Scientist: The target, a maleate cis-trans isomerase family protein from Actinomycetes, is MATGAEACERALKLYGARRIGVVTPYQPIGDANVVRFFGEIGFEVTKIEGLKCPTAVSIAHVTEDELRRAILAVDGPEVDAIVQCGTNLSMVRLADEAERWLGKPVIAINAATWWMALRENGIREKVYGAGSLLREY

The starting minibinder is MKEEIKKIVDEYAEEVRKEEIEDELLEKLLDIAYEILMKQFEEEEESGGFYPIDPEQMVKANFDDMEFIYDQLKR

Predicted starting complex, target first:
Amino acid sequence: MATGAEACERALKLYGARRIGVVTPYQPIGDANVVRFFGEIGFEVTKIEGLKCPTAVSIAHVTEDELRRAILAVDGPEVDAIVQCGTNLSMVRLADEAERWLGKPVIAINAATWWMALRENGIREKVYGAGSLLREY
Amino acid sequence: MKEEIKKIVDEYAEEVRKEEIEDELLEKLLDIAYEILMKQFEEEEESGGFYPIDPEQMVKANFDDMEFIYDQLKR
């Protein structure tokens, strides 16, 4: 049974990541909770970019350009992997693209969730175009 | 909220099924999508809405991802 938080934890452990950049659609209080969560499970959030969406509905209106900027803002030489939070906002294809720009994992929460669910259900075929989790593992 | 979400999911599943008849992979992916969504909304209900979620947009995002995955697996 898959949840986004569990899926992200499994994915980050699989990559051997320790220091991560995080993109969220949240306000500062939501961002703080995300930092606390990852810290409690053993990952250091070195940078977080909260897009400060004013409502849940507005999360789906975040543009790809805004997401590209946020991804770049949280990247750095110290960052092992990037995680995108927010299940309303599908970023699976953009995350796949961003991995080619950056040469490191970019984990969309929905891609991690689907990855864990597929493998737990015995679907082991690799999926292309949706990030390295689904392509390689 | 569970009744509303189930109705939204059923509507999306019906549209997806109209394109493919008796596809075992599609049916399994639809079951998985349903389990993911019901668990996510259950988690949201238990948290008191700490991370804002819009039901329609979350279901749509999940089904868009499921359909993309299905298309890649069929090819």
């Amino acid at each position: 049974m898959a949840t986004g938080a569990e899926a992200c934890e499994r994915a980050l452990k699989l990559y051997g990541a320790r220091r991560i950049g995080v993109v969220t659609p949240y306000q500062p209080i939501g961002d703080a909770n995300v930092v606390r969560f990852f810290g409690e499970i053993g990952f250091e959030v070195t940078k977080i970019e909260g897009l400060k969406c004013p409502t849940a509905v507005s999360i789906a209106h975040v543009t790809e350009d805004e997401l590209r900027r946020a991804i770049l803002a949280v990247d750095g030489p110290e960052v092992d992997a990037i995680v995108q939070c927010g299940t309303n906002l599908s970023m699976v294809r953009l995350a796949d693209e961003a991995e080619r720009w950056l040469g490191k994992p970019v984990i969309a929460i929905n891609a991690a969730t689907w990855w864990m669910a597929l493998r737990e259900n015995g679907i082991r075929e690799k999926v292309y175009g949706a990030g390295s989790l689904l392509r390689e593992y | 909220m569970k009744e509303e979400i189930k109705k939204i999911v059923d509507e999306y599943a019906e549209e997806v099924r109209k394109e493919e008849i008796e596809d075992e992979l599609l049916e399994k992916l639809l079951d998985i999508a349903y389990e993911i969504l019901m668990k996510q909304f259950e988690e949201e209900e238990e948290s008191g809405g700490f991370y804002p979620i819009d039901p329609e947009q979350m279901v749509k995002a999940n089904f868009d991802d499921m359909e993309f995955i299905y298309d890649q697996l069929k090819r």

Where do they meet?

Colleague: Binder helices 2 and 3 flank the target's Trp114, and their connecting loop lies by its Ala56 and Val57. All structures and binding changes here are computed, not measured. Substitutions and bare position numbers refer to the binder, three-letter names to the target.

Scientist: Is binding impaired by glutamate 43 to glutamine, aspartate 54 to serine and methionine 66 to phenylalanine?

Colleague: Yes, it's predicted to be impaired. Position 43 gains a hydrogen bond to Thr3, but the small serine leaves Val57, and 62 loses contact with Trp114.

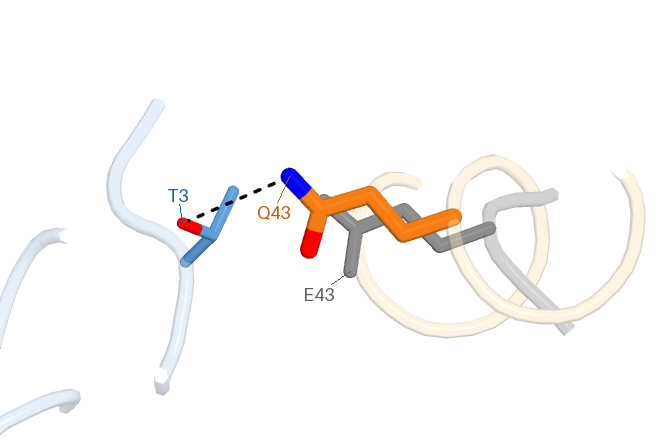
Glutamate 43 to glutamine beside Thr3, with the old side chain gray, the new orange and the target blue. The close-ups each come from a single predicted structure, whose polar contacts are dashed; the text goes by what most predictions agree on, which may be fewer bonds.

Scientist: With isoleucine 53 to glutamine, alanine 61 to proline and phenylalanine 68 to tyrosine, is binding tighter?

Colleague: No, looser in the model. Tyrosine adds a hydrogen bond to Gly129's backbone, but contacts with Val57, Ala60 and Trp114 drop away. Proline may strain helix 3.

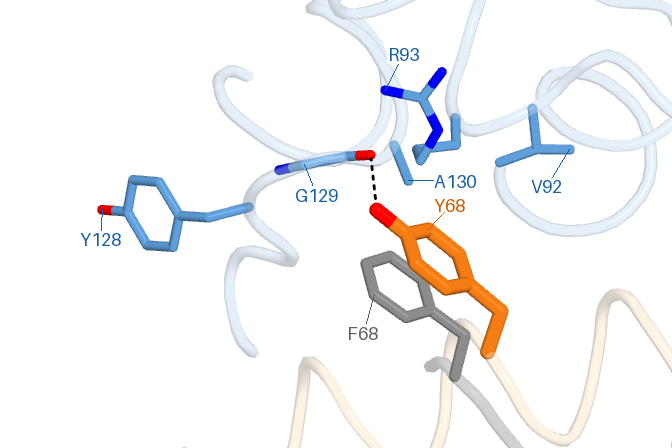
Phenylalanine 68 to tyrosine near Arg93 and Gly129.

Scientist: Your best estimate for glutamate 43 to lysine, methionine 66 to phenylalanine and leucine 73 to phenylalanine?

Colleague: Much weaker binding, by this estimate. Position 73 gains Ile123, but 43 leaves Thr3. As in round one, phenylalanine at 66 accompanies lost contact between 62 and Trp114, perhaps through crowding.

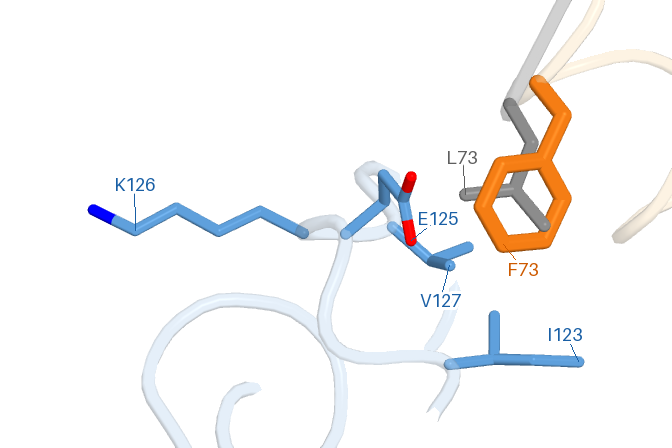
Leucine 73 to phenylalanine near Ile123, Glu125 and Val127.

Scientist: Are leucine 29 to serine, isoleucine 36 to methionine, isoleucine 53 to leucine and methionine 58 to asparagine likely to strengthen binding?

Colleague: No, they're predicted to weaken it greatly. Position 58 now hydrogen-bonds to Thr87, but 36 loses Ala117 and 29 withdraws from Leu118 and Ile123, probably thinning the nonpolar cover around Trp114.

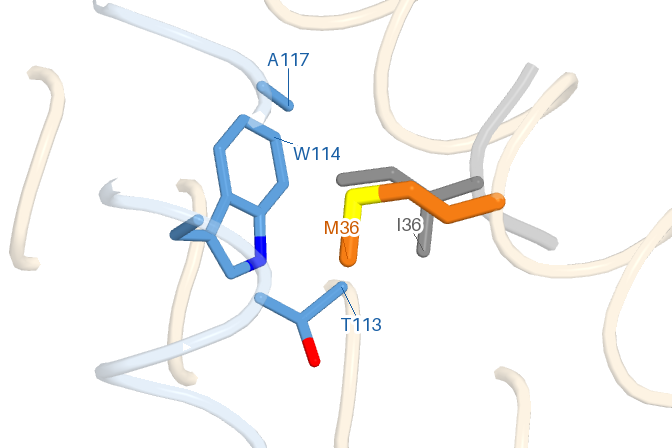
Isoleucine 36 to methionine against Thr113, Trp114 and Ala117.

Scientist: True or false: proline 52 to leucine, aspartate 54 to tyrosine and aspartate 65 to isoleucine loosen binding.

Colleague: False; predicted binding tightens, and this becomes the template, the design later rounds build on. Position 65 trades hydrogen bonds with Ser90 and Asn110 for packing against Ala111 and Trp114, a surface that plausibly prefers a nonpolar partner. Tyrosine at 54 keeps Val57, and 62 now hydrogen-bonds to Trp114.

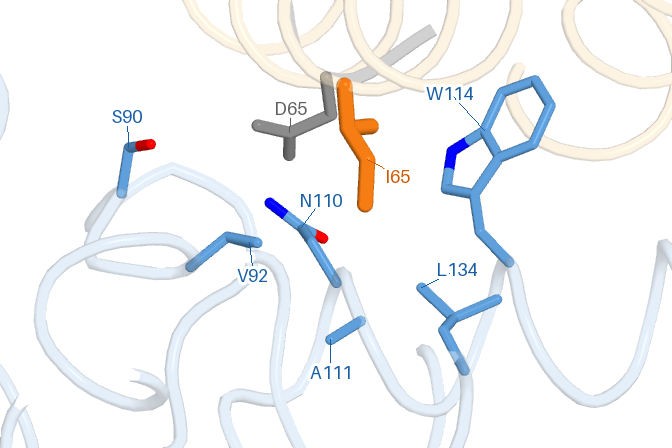
Aspartate 65 to isoleucine among Val92, Asn110, Ala111 and Trp114.

Scientist: Do isoleucine 32 to asparagine, methionine 66 to lysine and phenylalanine 68 to glutamate impair binding?

Colleague: Yes, severely, the prediction says. Glutamate gives up the ring's contacts with Arg93 and Val127 through Ala130. Polar groups also replace nonpolar ones against Trp114, which a new hydrogen bond from 32 to Asn121 apparently can't offset.

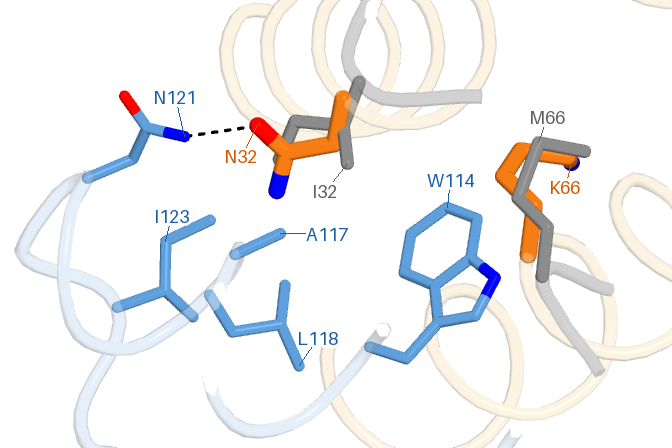
Isoleucine 32 to asparagine and methionine 66 to lysine around Trp114 and Asn121.

Scientist: Does the variant with glutamine 40 to glycine, asparagine 62 to glutamine, isoleucine 69 to tyrosine and leucine 73 to isoleucine bind more tightly?

Colleague: No, about as tightly in the model, so the template stays. New hydrogen bonds, from 62 to Asn110 and 69 to Glu125's backbone, may balance the contacts lost: 40 with Thr3, 69 with Trp114 and 73 with Val127.

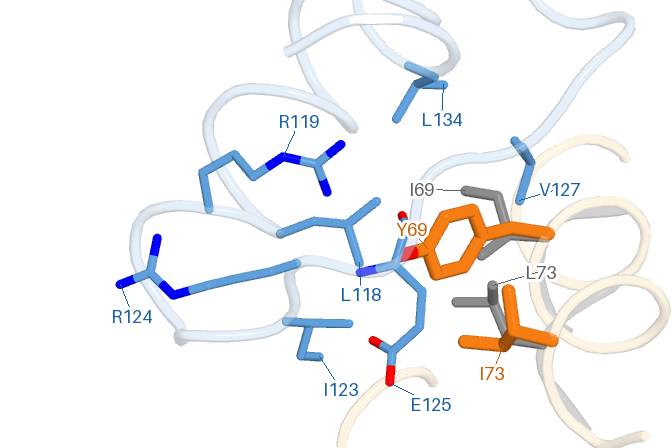
Isoleucine 69 to tyrosine and leucine 73 to isoleucine near Leu118, Glu125 and Val127.

Scientist: How would you estimate leucine 29 to lysine, glutamate 44 to alanine, asparagine 62 to leucine and phenylalanine 68 to arginine?

Colleague: They're expected to weaken binding sharply. Lysine forms a salt bridge with Glu125, but 69 loses Trp114 and Leu118. Arginine covers less target than the ring did and brings positive charge beside Arg93.

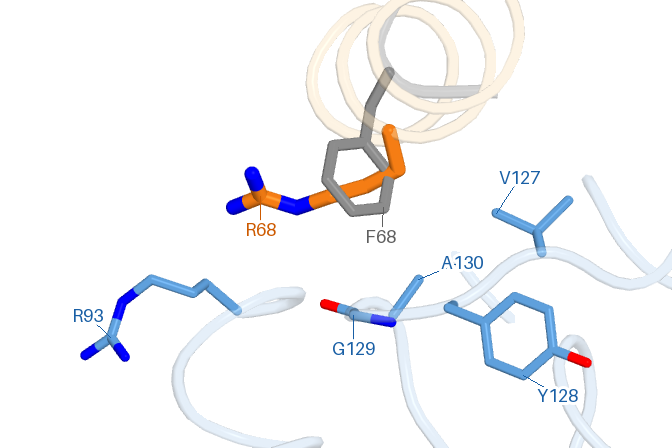
Phenylalanine 68 to arginine beside Arg93 and Gly129.

Scientist: Is stronger binding likely from isoleucine 65 to glycine, phenylalanine 68 to glutamate and leucine 73 to alanine?

Colleague: No, the prediction is far weaker. Glycine vacates Val92, Ala111 and Trp114, glutamate only grazes Arg93, and alanine falls short of Val127. Helix 3 sheds much of its nonpolar contact.

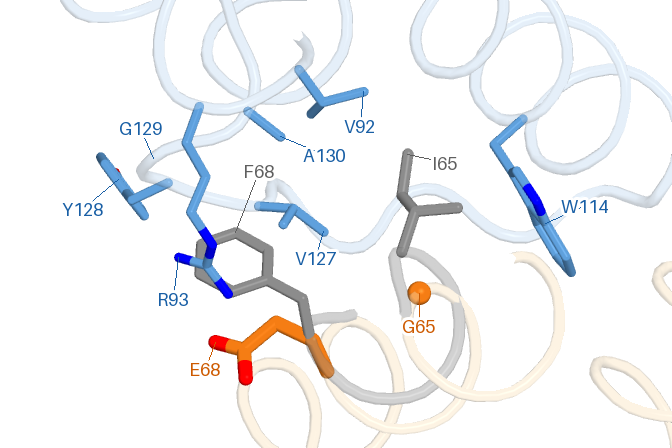
Phenylalanine 68 to glutamate and isoleucine 65 to glycine near Val92, Arg93 and Trp114.

Scientist: True or false: glutamine 57 to asparagine, alanine 61 to isoleucine and phenylalanine 68 to aspartate loosen binding.

Colleague: False; modelled binding tightens, making this the template. Asparagine hydrogen-bonds to Asn88's backbone and side chain, and isoleucine packs against Asn88 and Ser90, where alanine hardly reached the target. Aspartate swaps the ring's packing for a salt bridge with Arg93. Glutamate never formed one, so charge alone seems insufficient.

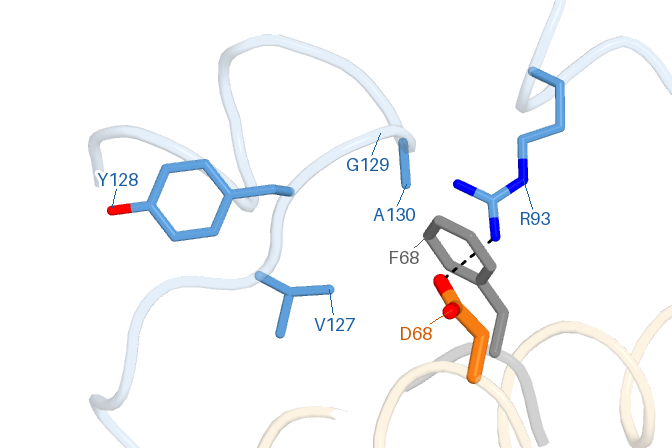
Phenylalanine 68 to aspartate beside Arg93.

Scientist: Is binding impaired by lysine 28 to leucine, asparagine 62 to isoleucine and isoleucine 65 to tyrosine?

Colleague: Yes, heavily, as computed. Nonpolar side chains at 28 and 62 forfeit hydrogen bonds to Asn121's backbone and Trp114. Tyrosine loses Asn110 and may be too bulky.

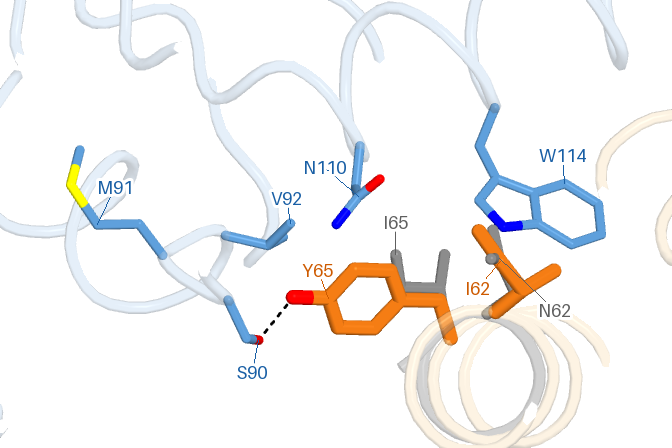
Isoleucine 65 to tyrosine and asparagine 62 to isoleucine near Val92, Asn110 and Trp114.

Scientist: With asparagine 62 to glutamine, isoleucine 65 to aspartate and methionine 66 to alanine, does it bind more tightly than the template?

Colleague: No, far less tightly, by prediction. Glutamine adds a hydrogen bond to Asn110 and alanine still touches Trp114. Suspicion falls on aspartate, which loses Val92 and Asn110 and puts charge against the tryptophan.

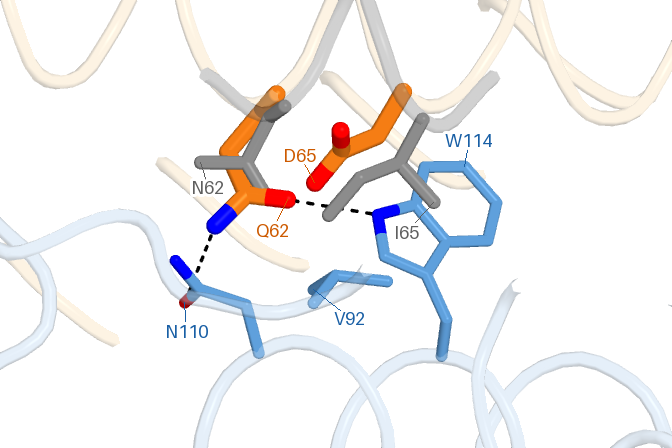
Isoleucine 65 to aspartate and asparagine 62 to glutamine near Val92, Asn110 and Trp114.

Scientist: Your estimate for tyrosine 54 to isoleucine, isoleucine 65 to asparagine and aspartate 68 to tryptophan?

Colleague: They weaken binding, by this estimate. Position 54 no longer reaches Ala60, and 65 keeps only Trp114. The new ring at 68 lies against Arg93 and Gly129 but sacrifices the salt bridge.

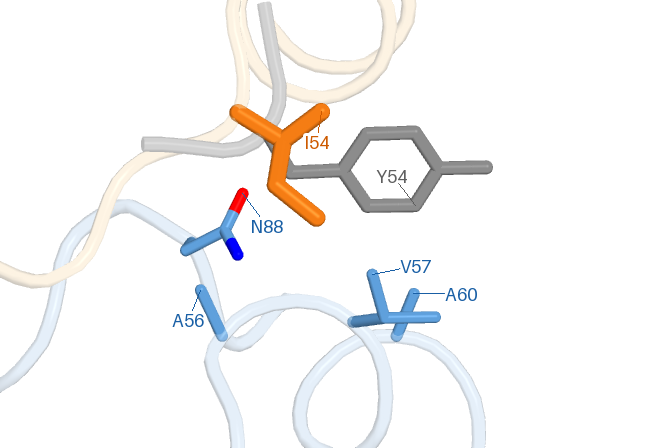
Tyrosine 54 to isoleucine near Ala56, Val57 and Ala60.

Scientist: Are isoleucine 5 to phenylalanine, leucine 30 to isoleucine, lysine 39 to glutamine and methionine 66 to alanine likely to strengthen binding?

Colleague: Yes, that's the prediction, and this becomes the template. Glutamine hydrogen-bonds to Thr3, which lysine only brushed, and alanine retains Trp114. The unchanged tyrosine at 51 gains a hydrogen bond to Tyr26 and packs against Ile59 and Asn88. Positions 5 and 30 lie off the interface, so contacts don't explain their part.

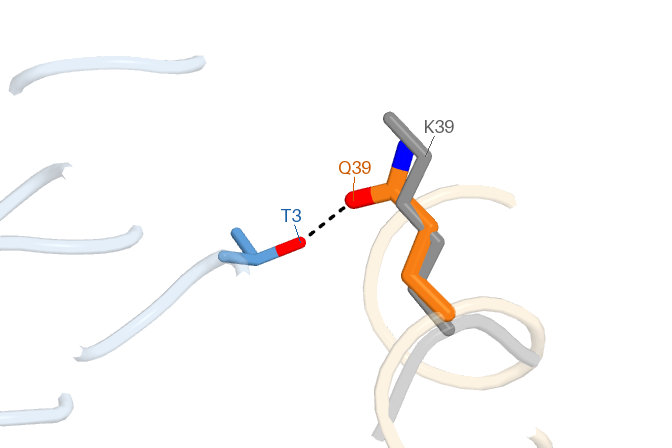
Lysine 39 to glutamine beside Thr3.

Scientist: True or false: isoleucine 30 to leucine, glutamine 39 to lysine, phenylalanine 50 to glutamate and asparagine 57 to glutamine loosen binding.

Colleague: True, as modelled. Position 57 keeps its bond to Asn88's backbone, but 39 loses Thr3, 50 pulls away from Thr55 and Ala56, and 51 loses its recent gains. New hydrogen bonds from 40 and 44 apparently don't compensate.

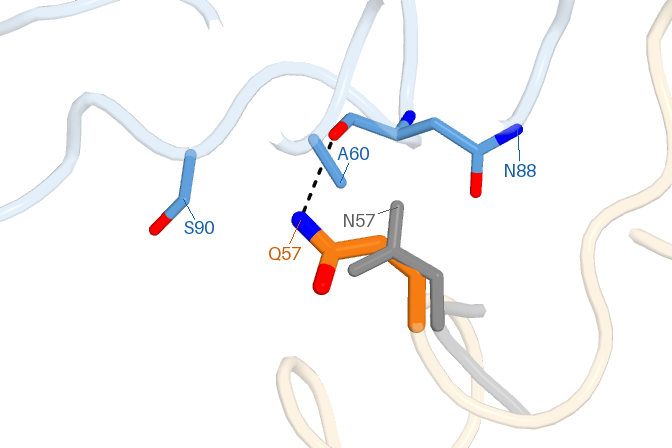
Asparagine 57 to glutamine near Ala60, Asn88 and Ser90.

Scientist: Do isoleucine 61 to threonine, asparagine 62 to aspartate and alanine 66 to valine impair binding?

Colleague: Yes, in the prediction. Positions 62 and 66 still engage Trp114, but the smaller, polar threonine gives up close packing on Asn88 and Ser90, and 65 loses Asn110.

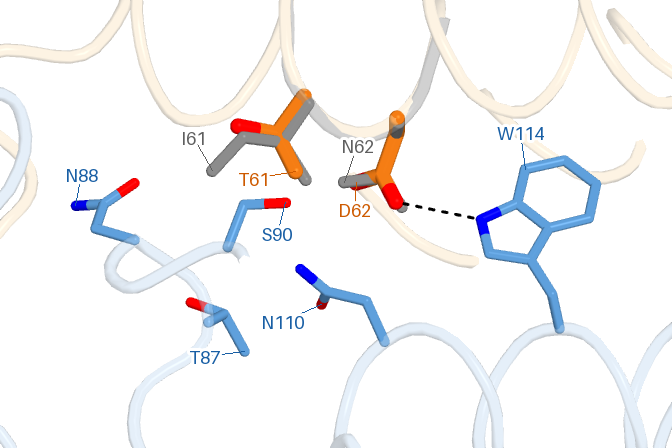
Isoleucine 61 to threonine and asparagine 62 to aspartate near Asn88, Ser90 and Trp114.

Scientist: Which design is best overall?

Colleague: The one combining rounds five, ten and fourteen, with a confidently modelled interface and far stronger predicted binding than the start: MKEEFKKIVDEYAEEVRKEEIEDELLEKLIDIAYEILMQQFEEEEESGGFYLIYPENMVKINFDIAEDIYDQLKR

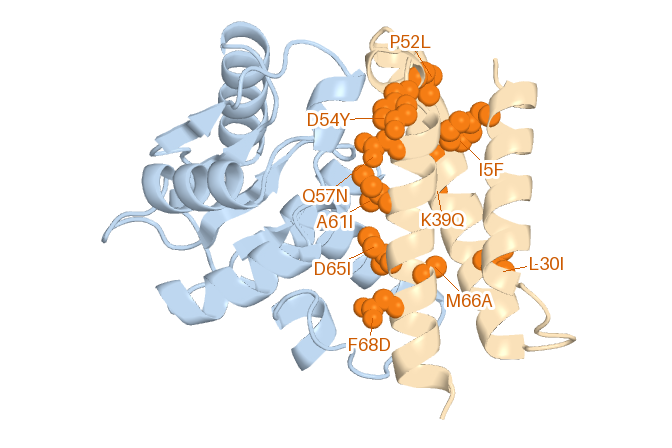
The final complex, target pale blue and binder pale orange, with side chains changed from the start as orange spheres.

Scientist: What does this target want from a binder?

Colleague: Substitutions came in groups, so individual credit is inferred. The predictions favor nonpolar cover for Trp114, with isoleucines at 32, 36, 65 and 69, alanine sufficing at 66, and a hydrogen bond from 62. Near Asn88 they favor isoleucine at 61 and asparagine at 57. In the loop, aromatics at 50, 51 and 54 cover Tyr26 and the stretch from Thr55 to Ala60. At the edges, aspartate at 68 pairs with Arg93 and glutamine at 39 with Thr3.

They argue against glycine, tyrosine or polar residues at 65, nonpolar residues at 62, phenylalanine at 66, glutamate or arginine at 68, and giving up packing around Trp114 for an extra hydrogen bond.